Engineer: The target is an Fe-S metabolism associated domain-containing protein from Actinomycetes.

Target sequence: MTVLPHDPSSDTPHLPEALLELVQDLADLSPTERMDLLTELADELPPPPPQLAGDPGFERVEECQSPVNVLAQVRDETVSMHVEAPPSATATRALAAILREGVDGEPVAAVLALPADLPLRLGLEGTVSPLRLGGMAGMLARVQRQVRTATR

Starting minibinder: LAEILAKFSKKELEKMARDGYRIYFKLYVFKRKYSKKLSEEEKKEIREILKEIAEIAEAIWNAAYLQ

A model of the two together, with the target as the first chain:
């Protein structure tokens, strides 16, 4: 009785409003328009600040086919997220940018509440391949672990 | 595998890719949920199975969306 296989509990770990809006925006677009939006998101992914270059806290995301590293930092219970990714890794960069919408500048509690299967909930399976979405899951897992470590 | 996949319609391939995806994330969530109870060897085995699932799902996805 306490555990049903239906989706009533999918509402408990709510997605941030910015991600819900992005999901809706993507759903309303044609396949070509979706790819254009993803390319724009990839181009807008900021590089890490120069003072973080080579920071030993950057962690390789082995699920990504490209050399992608992530660093999460906590200051005043607020998370910052930084990503190193090749300029040519458009899909991965777009997914990192989407993940940052739900992580960067957010409270620790909100970041830790993000579901492990977040990539599945974004409705991107027709636009982004399974390996890329697995890479996004790997990015999230490492960000959450780093946040936990930083908050002990 | 490409020759076999070429015999399916685009809609069939899309469903197969989506199903592979859901299986991947079910196992991924299981591994994270039970990580304290799994040995390092068991976690490694699960990561290898996840990689195999992802590779098969990727091939199906490519057949559906790339050719």
């Amino acid at each position: 009785m306490t555990v049903l296989p239906h989706d009533p509990s999918s509402d408990t770990p709510h997605l941030p409003e910015a991600l819900l809006e992005l999901v809706q925006d993507l759903a309303d677009l044609s396949p070509t328009e979706r790819m254009d939006l993803l390319t724009e998101l990839a181009d807008e992914l900021p590089p890490p600040p120069p003072q973080l270059a080579g920071d030993p806290g950057f962690e390789r995301v082995e699920e990504c086919q490209s050399p992608v590293n992530v660093l999460a930092q906590v200051r005043d219970e607020t998370v910052s997220m930084h990503v190193e990714a090749p300029p040519s890794a458009t899909a991965t960069r777009a997914l990192a940018a989407i993940l940052r919408e739900g992580v960067d500048g957010e409270p620790v509690a909100a970041v830790l509440a993000l579901p492990a299967d977040l990539p599945l909930r974004l409705g991107l399976e027709g636009t982004v391949s399974p390996l890329r979405l697995g890479g996004m899951a790997g990015m999230l897992a490492r960000v959450q672990r780093q946040v936990r470590t930083a908050t002990r | 595998l490409a020759e076999i996949l070429a015999k399916f319609s685009k809609k069939e391939l899309e469903k197969m890719a989506r199903d592979g995806y859901r299986i991947y994330f079910k196992l991924y969530v299981f591994k994270r949920k039970y990580s304290k109870k799994l040995s390092e060897e068991e976690k490694k085995e699960i990561r290898e199975i996840l990689k195999e699932i992802a590779e098969i799902a990727e091939a199906i996805w490519n057949a559906a969306y790339l050719q």

Analyst: All structures, and all verdicts on whether binding strengthens, weakens or holds, are computed rather than measured.

Engineer: The first round applies p.Arg22His + p.Tyr28His to the binder's helix 2. What happens?

Analyst: Predicted affinity rises sharply, and this becomes the incumbent, the design that mutations build on until another beats it. The starting binder has no reliable placement on the target. Now His22 rests against target Leu120, and His28 against target Ala116 and Ala137. Compact rings may suit these nonpolar spots, but the round cannot divide the credit.

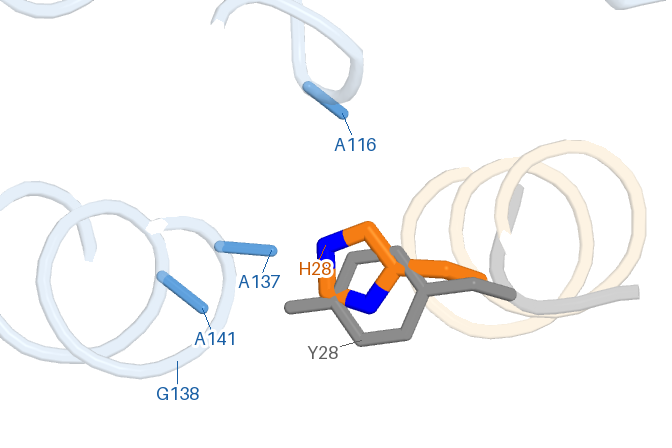
Close-up of p.Tyr28His, with the old side chain gray, the new one orange, and target Ala116, Ala137, Gly138 and Ala141 blue. The close-ups each come from a single predicted structure, whose polar contacts are dashed; the description keeps to bonds found in a majority of the models.

Engineer: What about p.Trp61Tyr + p.Tyr65Lys, in helix 3?

Analyst: It ranks far worse. Trp61 covers the target's Thr127 to Pro130 stretch and hydrogen-bonds to its Glu125 backbone, while Tyr65 lies on target Gly126. With both replaced, the binder cannot be placed with confidence. This target loop may need aromatic cover.

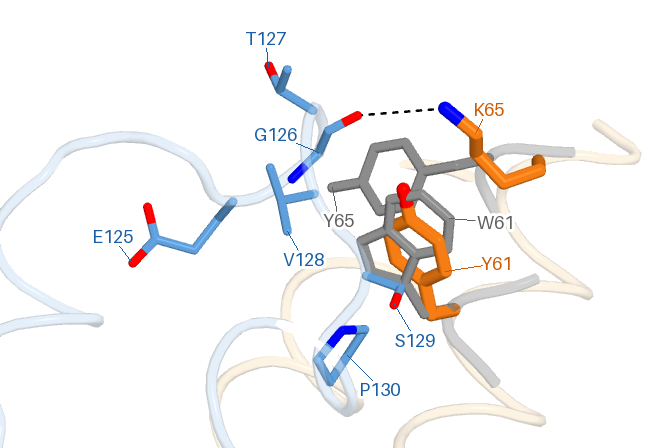
The p.Trp61Tyr + p.Tyr65Lys pair beside target Glu125 through Pro130.

Engineer: And p.Trp61Tyr alone?

Analyst: It is predicted to be harmless, though no gain, so the incumbent stays. Tyr61 covers much the same surface, hydrogen-bonding instead to the backbone of target Gly126 and Thr127. That implicates Lys65, alone or in combination, in the previous loss.

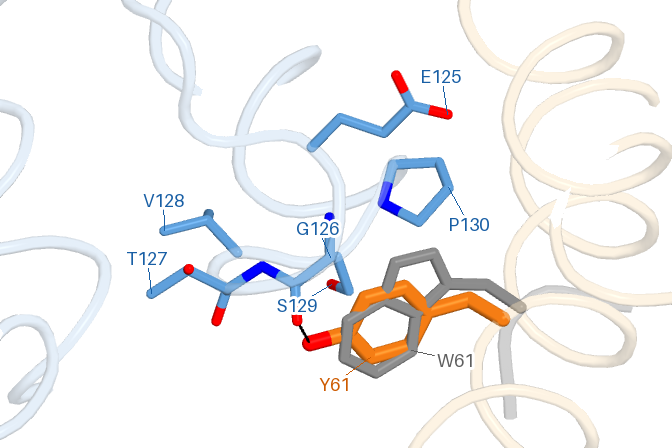
Mutation p.Trp61Tyr alongside target Glu125 through Pro130.

Engineer: How does p.Ala54Pro + p.Glu58Asn fare, also in helix 3?

Analyst: Predicted affinity falls steeply, and no dependable binding mode remains. In the incumbent, both residues touch target Leu131. Glu58 also hydrogen-bonds to target Ser129 and the Leu131 backbone, and forms a salt bridge with target Arg132. Proline may distort the helix, and asparagine is shorter than glutamate and uncharged, so either could be responsible.

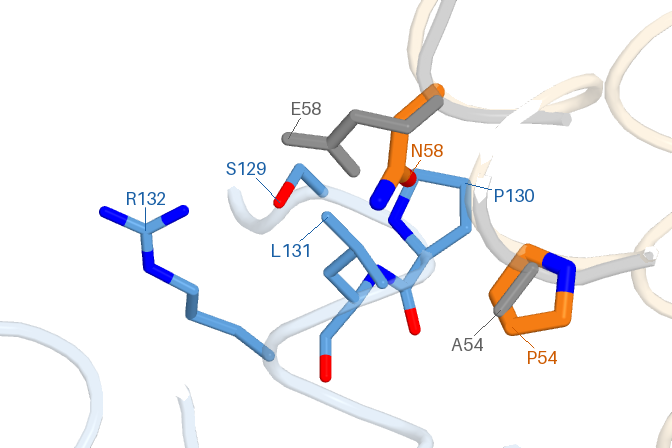
The p.Ala54Pro + p.Glu58Asn variant, overlaid on the earlier pose, with target Ser129 through Arg132.

Engineer: Back in helix 2, what does p.Tyr24Asn + p.Tyr34Pro do?

Analyst: It is far inferior by the score, and its placement is uncertain. Tyr24 lies on target Gly134, whereas Tyr34 has no lasting target contact. A proline there could still disrupt the helix, but its effect is not isolated.

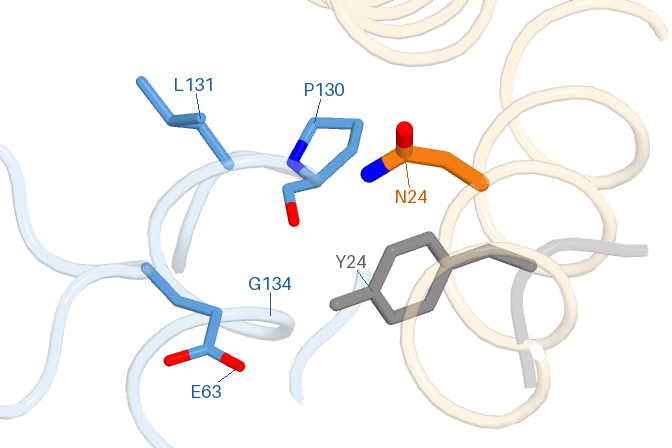
Mutation p.Tyr24Asn near target Glu63, Pro130, Leu131 and Gly134.

Engineer: And p.Arg32Met, in the same helix?

Analyst: It ranks far better and becomes the incumbent. Arg32 hydrogen-bonds to target Gln144 but sits near the like charge of target Arg148. Methionine gives up that bond and keeps the packing against target Ala116 and Ala141. The likely benefit is less repulsion and a better match to the alanines.

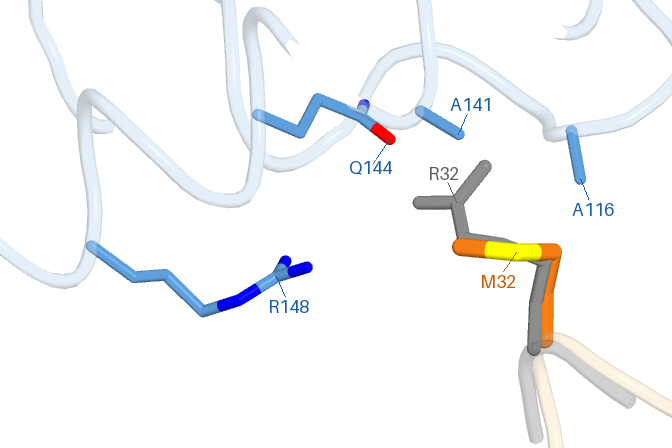
Mutation p.Arg32Met among target Ala116, Ala141, Gln144 and Arg148.

Engineer: What comes of p.Tyr21Thr + p.Tyr24Trp, again in helix 2?

Analyst: Predicted affinity holds about level, so neither is kept. Tyr21 hydrogen-bonds to the backbone of target Gly126 and Val128 and packs around Pro130, while threonine only grazes the target. Trp24 extends from target Gly134 to Ala137. The changes may offset each other, or both may matter little.

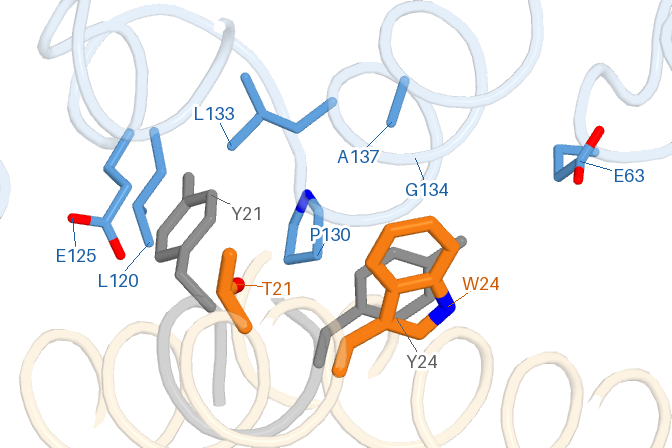
The p.Tyr21Thr + p.Tyr24Trp pair with target Glu125, Pro130, Leu133, Gly134 and Ala137.

Engineer: What about p.Val29Gly + p.Ala54Ile, spanning helices 2 and 3?

Analyst: The pair is predicted to be very harmful. Gly29 loses valine's contact with target Asp117, and binder His28 and Met32 leave target Ala116. Ile54 reaches target Pro130 as well as Leu131. Glycine may loosen its helix, or isoleucine may crowd the interface.

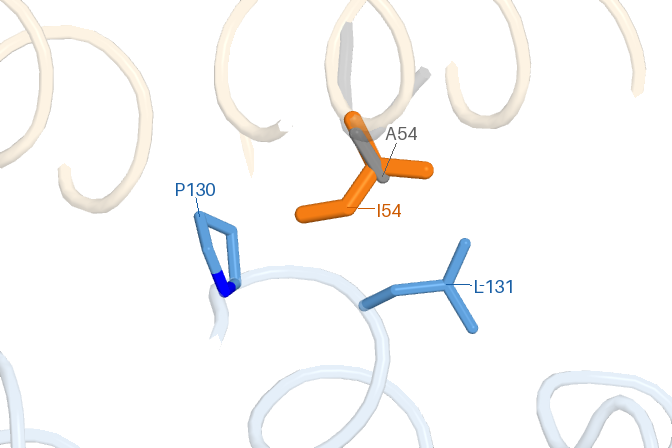
Mutation p.Ala54Ile beside target Pro130 and Leu131.

Engineer: And p.Arg18Tyr + p.Glu58Asn?

Analyst: It ranks far worse, with no trustworthy placement. Arg18, in helix 2, forms a salt bridge with target Glu125 that tyrosine cannot supply, and Glu58's fit to target Ser129 and Leu131 is probably disturbed too. Asn58 recurs in a large loss, though again in company.

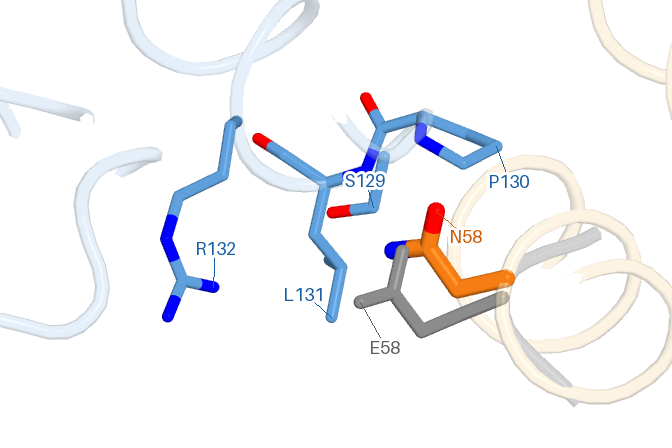
Mutation p.Glu58Asn, overlaid on the earlier pose, with target Ser129, Pro130 and Leu131.

Engineer: How about p.Tyr21Thr + p.Lys36Asp, both in helix 2?

Analyst: It is superior by the score, and both mutations join the incumbent. Thr21 again merely brushes the target, and neither lysine nor aspartate at 36 makes steady contact. Binder Trp61 regains its hydrogen bond to the target's Glu125 backbone, absent since Met32 arrived, but the contacts do not really explain the gain.

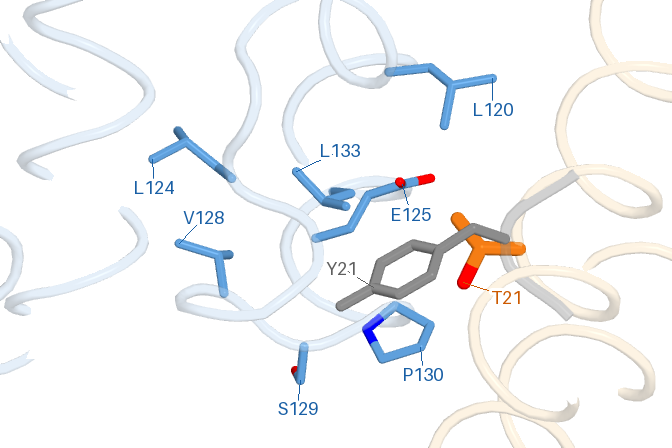
Mutation p.Tyr21Thr near target Leu120, Glu125, Pro130 and Leu133.

Engineer: What does p.Phe25Leu + p.His28Phe do in that helix?

Analyst: Predicted affinity falls. Phe25 spans target Asp117, Pro119, Leu120, Leu133 and Ala137, while leucine reaches only Leu120 and Leu133. Phe28 shifts from target Ala116 toward Glu63 and Gly138. Poorer filling of this largely hydrophobic patch is a plausible cause, though either mutation may contribute.

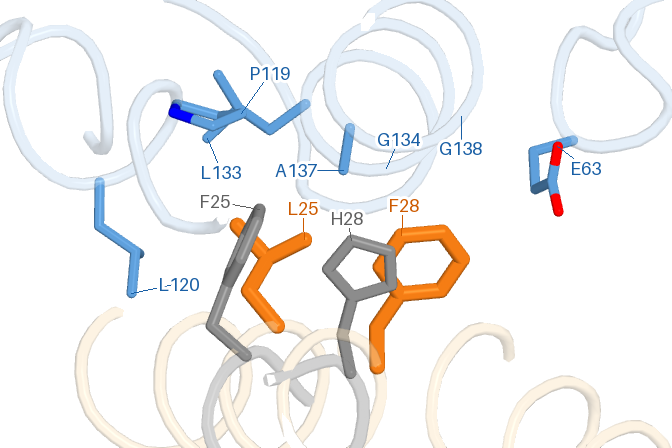
The p.Phe25Leu + p.His28Phe pair with target Glu63, Pro119, Leu120, Leu133 and Ala137.

Engineer: And p.Ala54Tyr by itself?

Analyst: It is far inferior by the score. Both side chains touch target Leu131, so the contacts offer no explanation. With the proline and isoleucine variants in mind, I infer that this position suits a small, helix-friendly residue.

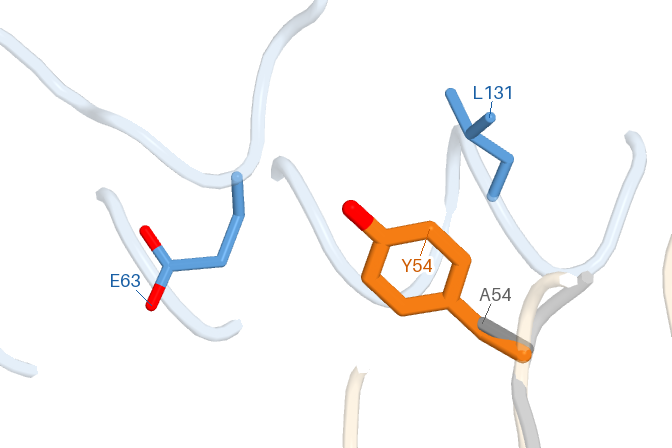
Mutation p.Ala54Tyr with target Glu63 and Leu131.

Engineer: What about p.Glu58His?

Analyst: Predicted affinity falls a long way. Histidine still hydrogen-bonds to target Ser129 and touches Leu131, but loses the bond to the Leu131 backbone. That residue lies at the start of a target helix, where exposed amide groups generally favor a carboxylate, which may explain the preference for glutamate.

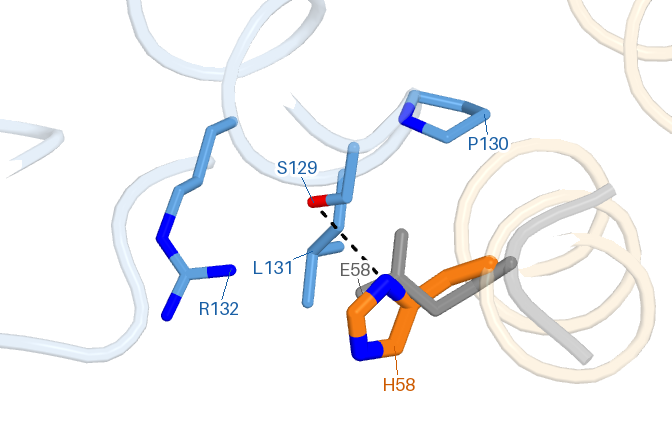
Mutation p.Glu58His beside target Ser129 through Arg132.

Engineer: What happens when p.His28Tyr restores the starting residue?

Analyst: It ranks about the same, and His28 stays. Tyrosine also rests on target Ala116 and Ala137, adding a hydrogen bond to the latter's backbone, while binder Met32 loses target Ala141. This hints that His22 drove the first round's gain, although the surrounding sequence now differs.

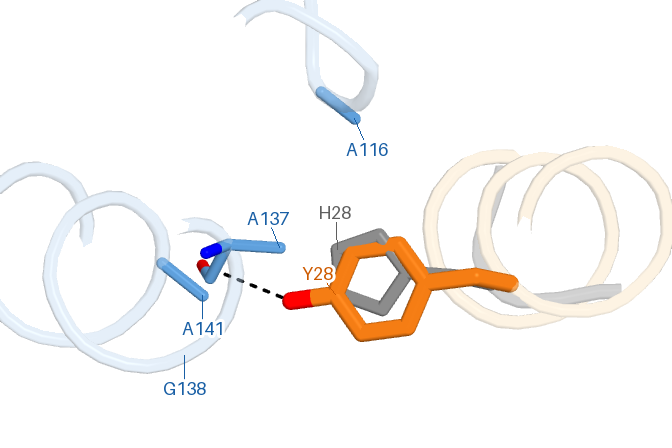
Mutation p.His28Tyr near target Ala116, Ala137, Gly138 and Ala141.

Engineer: How does p.Phe25Tyr + p.Glu55Asn compare?

Analyst: It ranks worse. Tyr25 retains most of phenylalanine's contacts but trades packing against target Leu133 for a hydrogen bond to its backbone. Binder position 55, in helix 3, only skims target Leu131 either way, and Ala54 loses touch with that leucine. Burying a hydroxyl may be costly, but Asn55 cannot be ruled out.

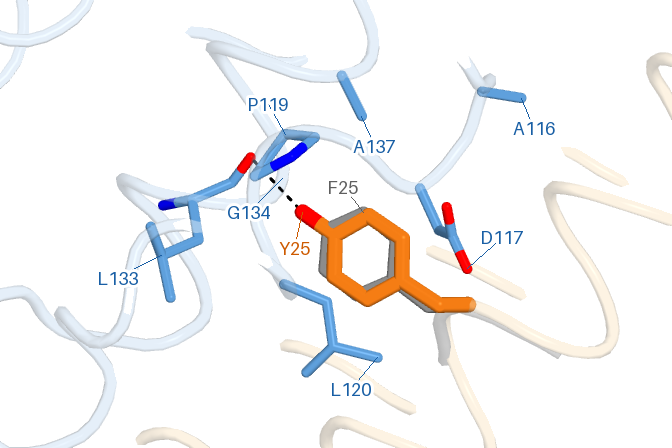
Mutation p.Phe25Tyr among target Asp117, Pro119, Leu120, Leu133 and Ala137.

Engineer: And p.Glu58Lys + p.Trp61Phe?

Analyst: It is predicted to be strongly harmful. Lys58 touches target Leu131 without glutamate's hydrogen bonds. Phe61 still covers the loop but has no bond to target Glu125, and binder Tyr65 leaves target Gly126. Given the histidine result, the charge reversal at 58 is the likelier cause.

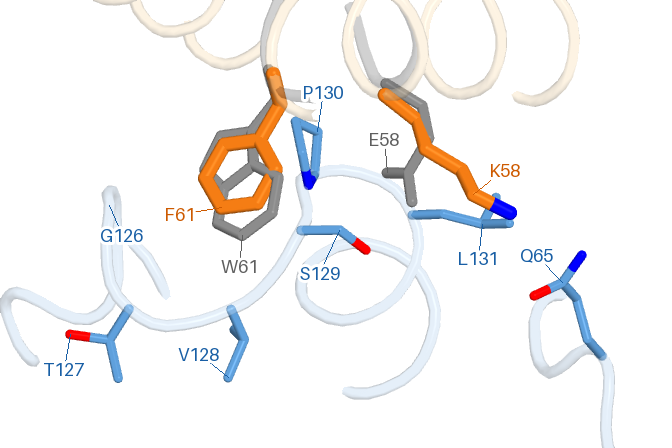
The p.Glu58Lys + p.Trp61Phe pair alongside target Gly126 through Leu131.

Engineer: What of p.Tyr24Arg + p.Glu58Met?

Analyst: It is much inferior by the score, with no convincing bound arrangement. Arginine replaces the ring over target Gly134, and methionine cannot reproduce glutamate's hydrogen bonds to target Ser129 and Leu131. The latter could suffice, though arginine's share is unknown.

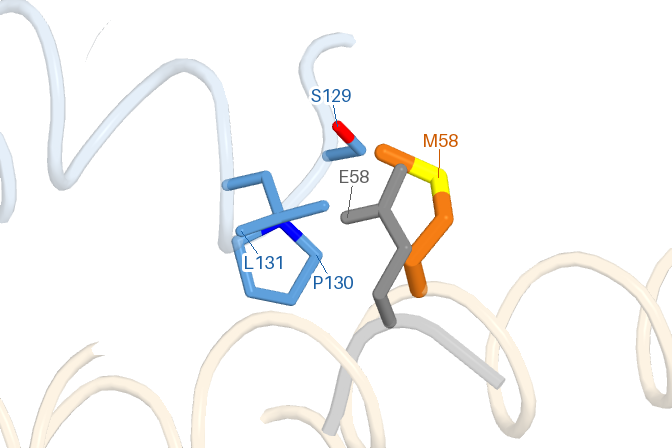
Mutation p.Glu58Met, overlaid on the earlier pose, with target Ser129, Pro130 and Leu131.

Engineer: And p.Ala57Met + p.Glu58Leu, neighbors in helix 3?

Analyst: Predicted affinity falls sharply. Ala57 sits against target Pro130, which methionine hardly meets, and Leu58 only grazes target Ser129 and Leu131. Binder His28 also leaves its target alanines. Hydrophobic bulk appears to be no substitute for the lost hydrogen bonds.

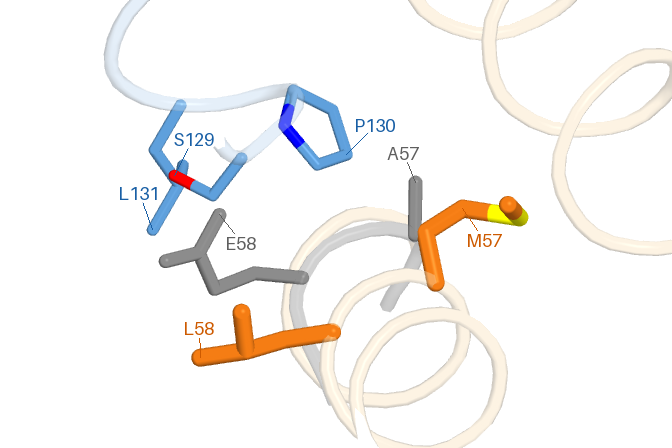
The p.Ala57Met + p.Glu58Leu pair beside target Ser129, Pro130 and Leu131.

Engineer: What does p.Tyr24Gln do?

Analyst: It is predicted to be neutral and is not adopted. Packing against target Gly134 gives way to a hydrogen bond with the target's Pro130 backbone. A ring seems optional here, which points tentatively to the partner mutations in the Asn24 and Arg24 losses.

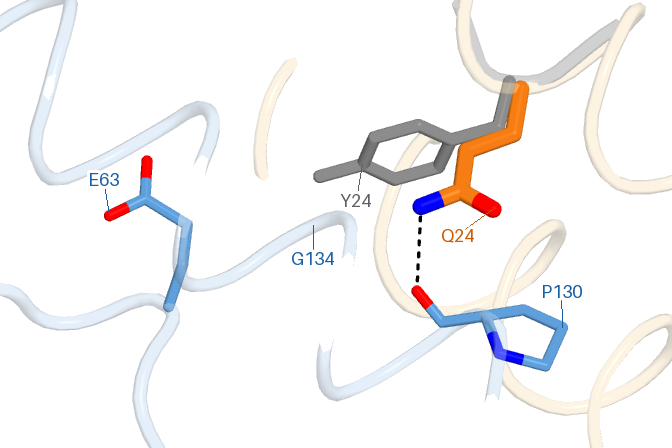
Mutation p.Tyr24Gln near target Glu63, Pro130 and Gly134.

Engineer: Which design is best overall?

Analyst: The incumbent carrying p.Tyr21Thr + p.Arg22His + p.Tyr28His + p.Arg32Met + p.Lys36Asp. It ranks far better than the start, and its interface is confidently predicted.

Final sequence: LAEILAKFSKKELEKMARDGTHIYFKLHVFKMKYSDKLSEEEKKEIREILKEIAEIAEAIWNAAYLQ

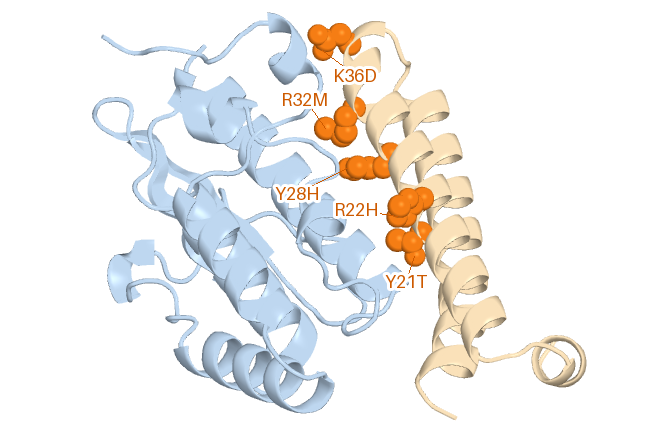
The final complex, with the target pale blue, the binder pale orange and side chains that differ from the start as orange spheres.

Engineer: What does this target want from a binder?

Analyst: On binder helix 2, the predictions favor rings and nonpolar side chains. His22 meets target Leu120 and hydrogen-bonds to Glu125, Phe25 fills the patch around target Pro119 and Leu133, and Val29 touches target Asp117. Histidine or tyrosine at 28 and an uncharged methionine at 32 cover the target's alanines. Positions 21 and 24 look more tolerant.

On helix 3, they favor Glu58 most consistently, hydrogen-bonded to target Ser129 and the Leu131 backbone. Small Ala54 and Ala57 fit against target Leu131 and Pro130, while tryptophan or tyrosine at 61, probably helped by Tyr65, covers the target's loop.

They argue against replacing Glu58, adding bulk at 54 or placing arginine at 32 near target Arg148. Less certainly, since those mutations come in pairs, they also disfavor changing Phe25 or Tyr65 and putting proline or glycine into these helices.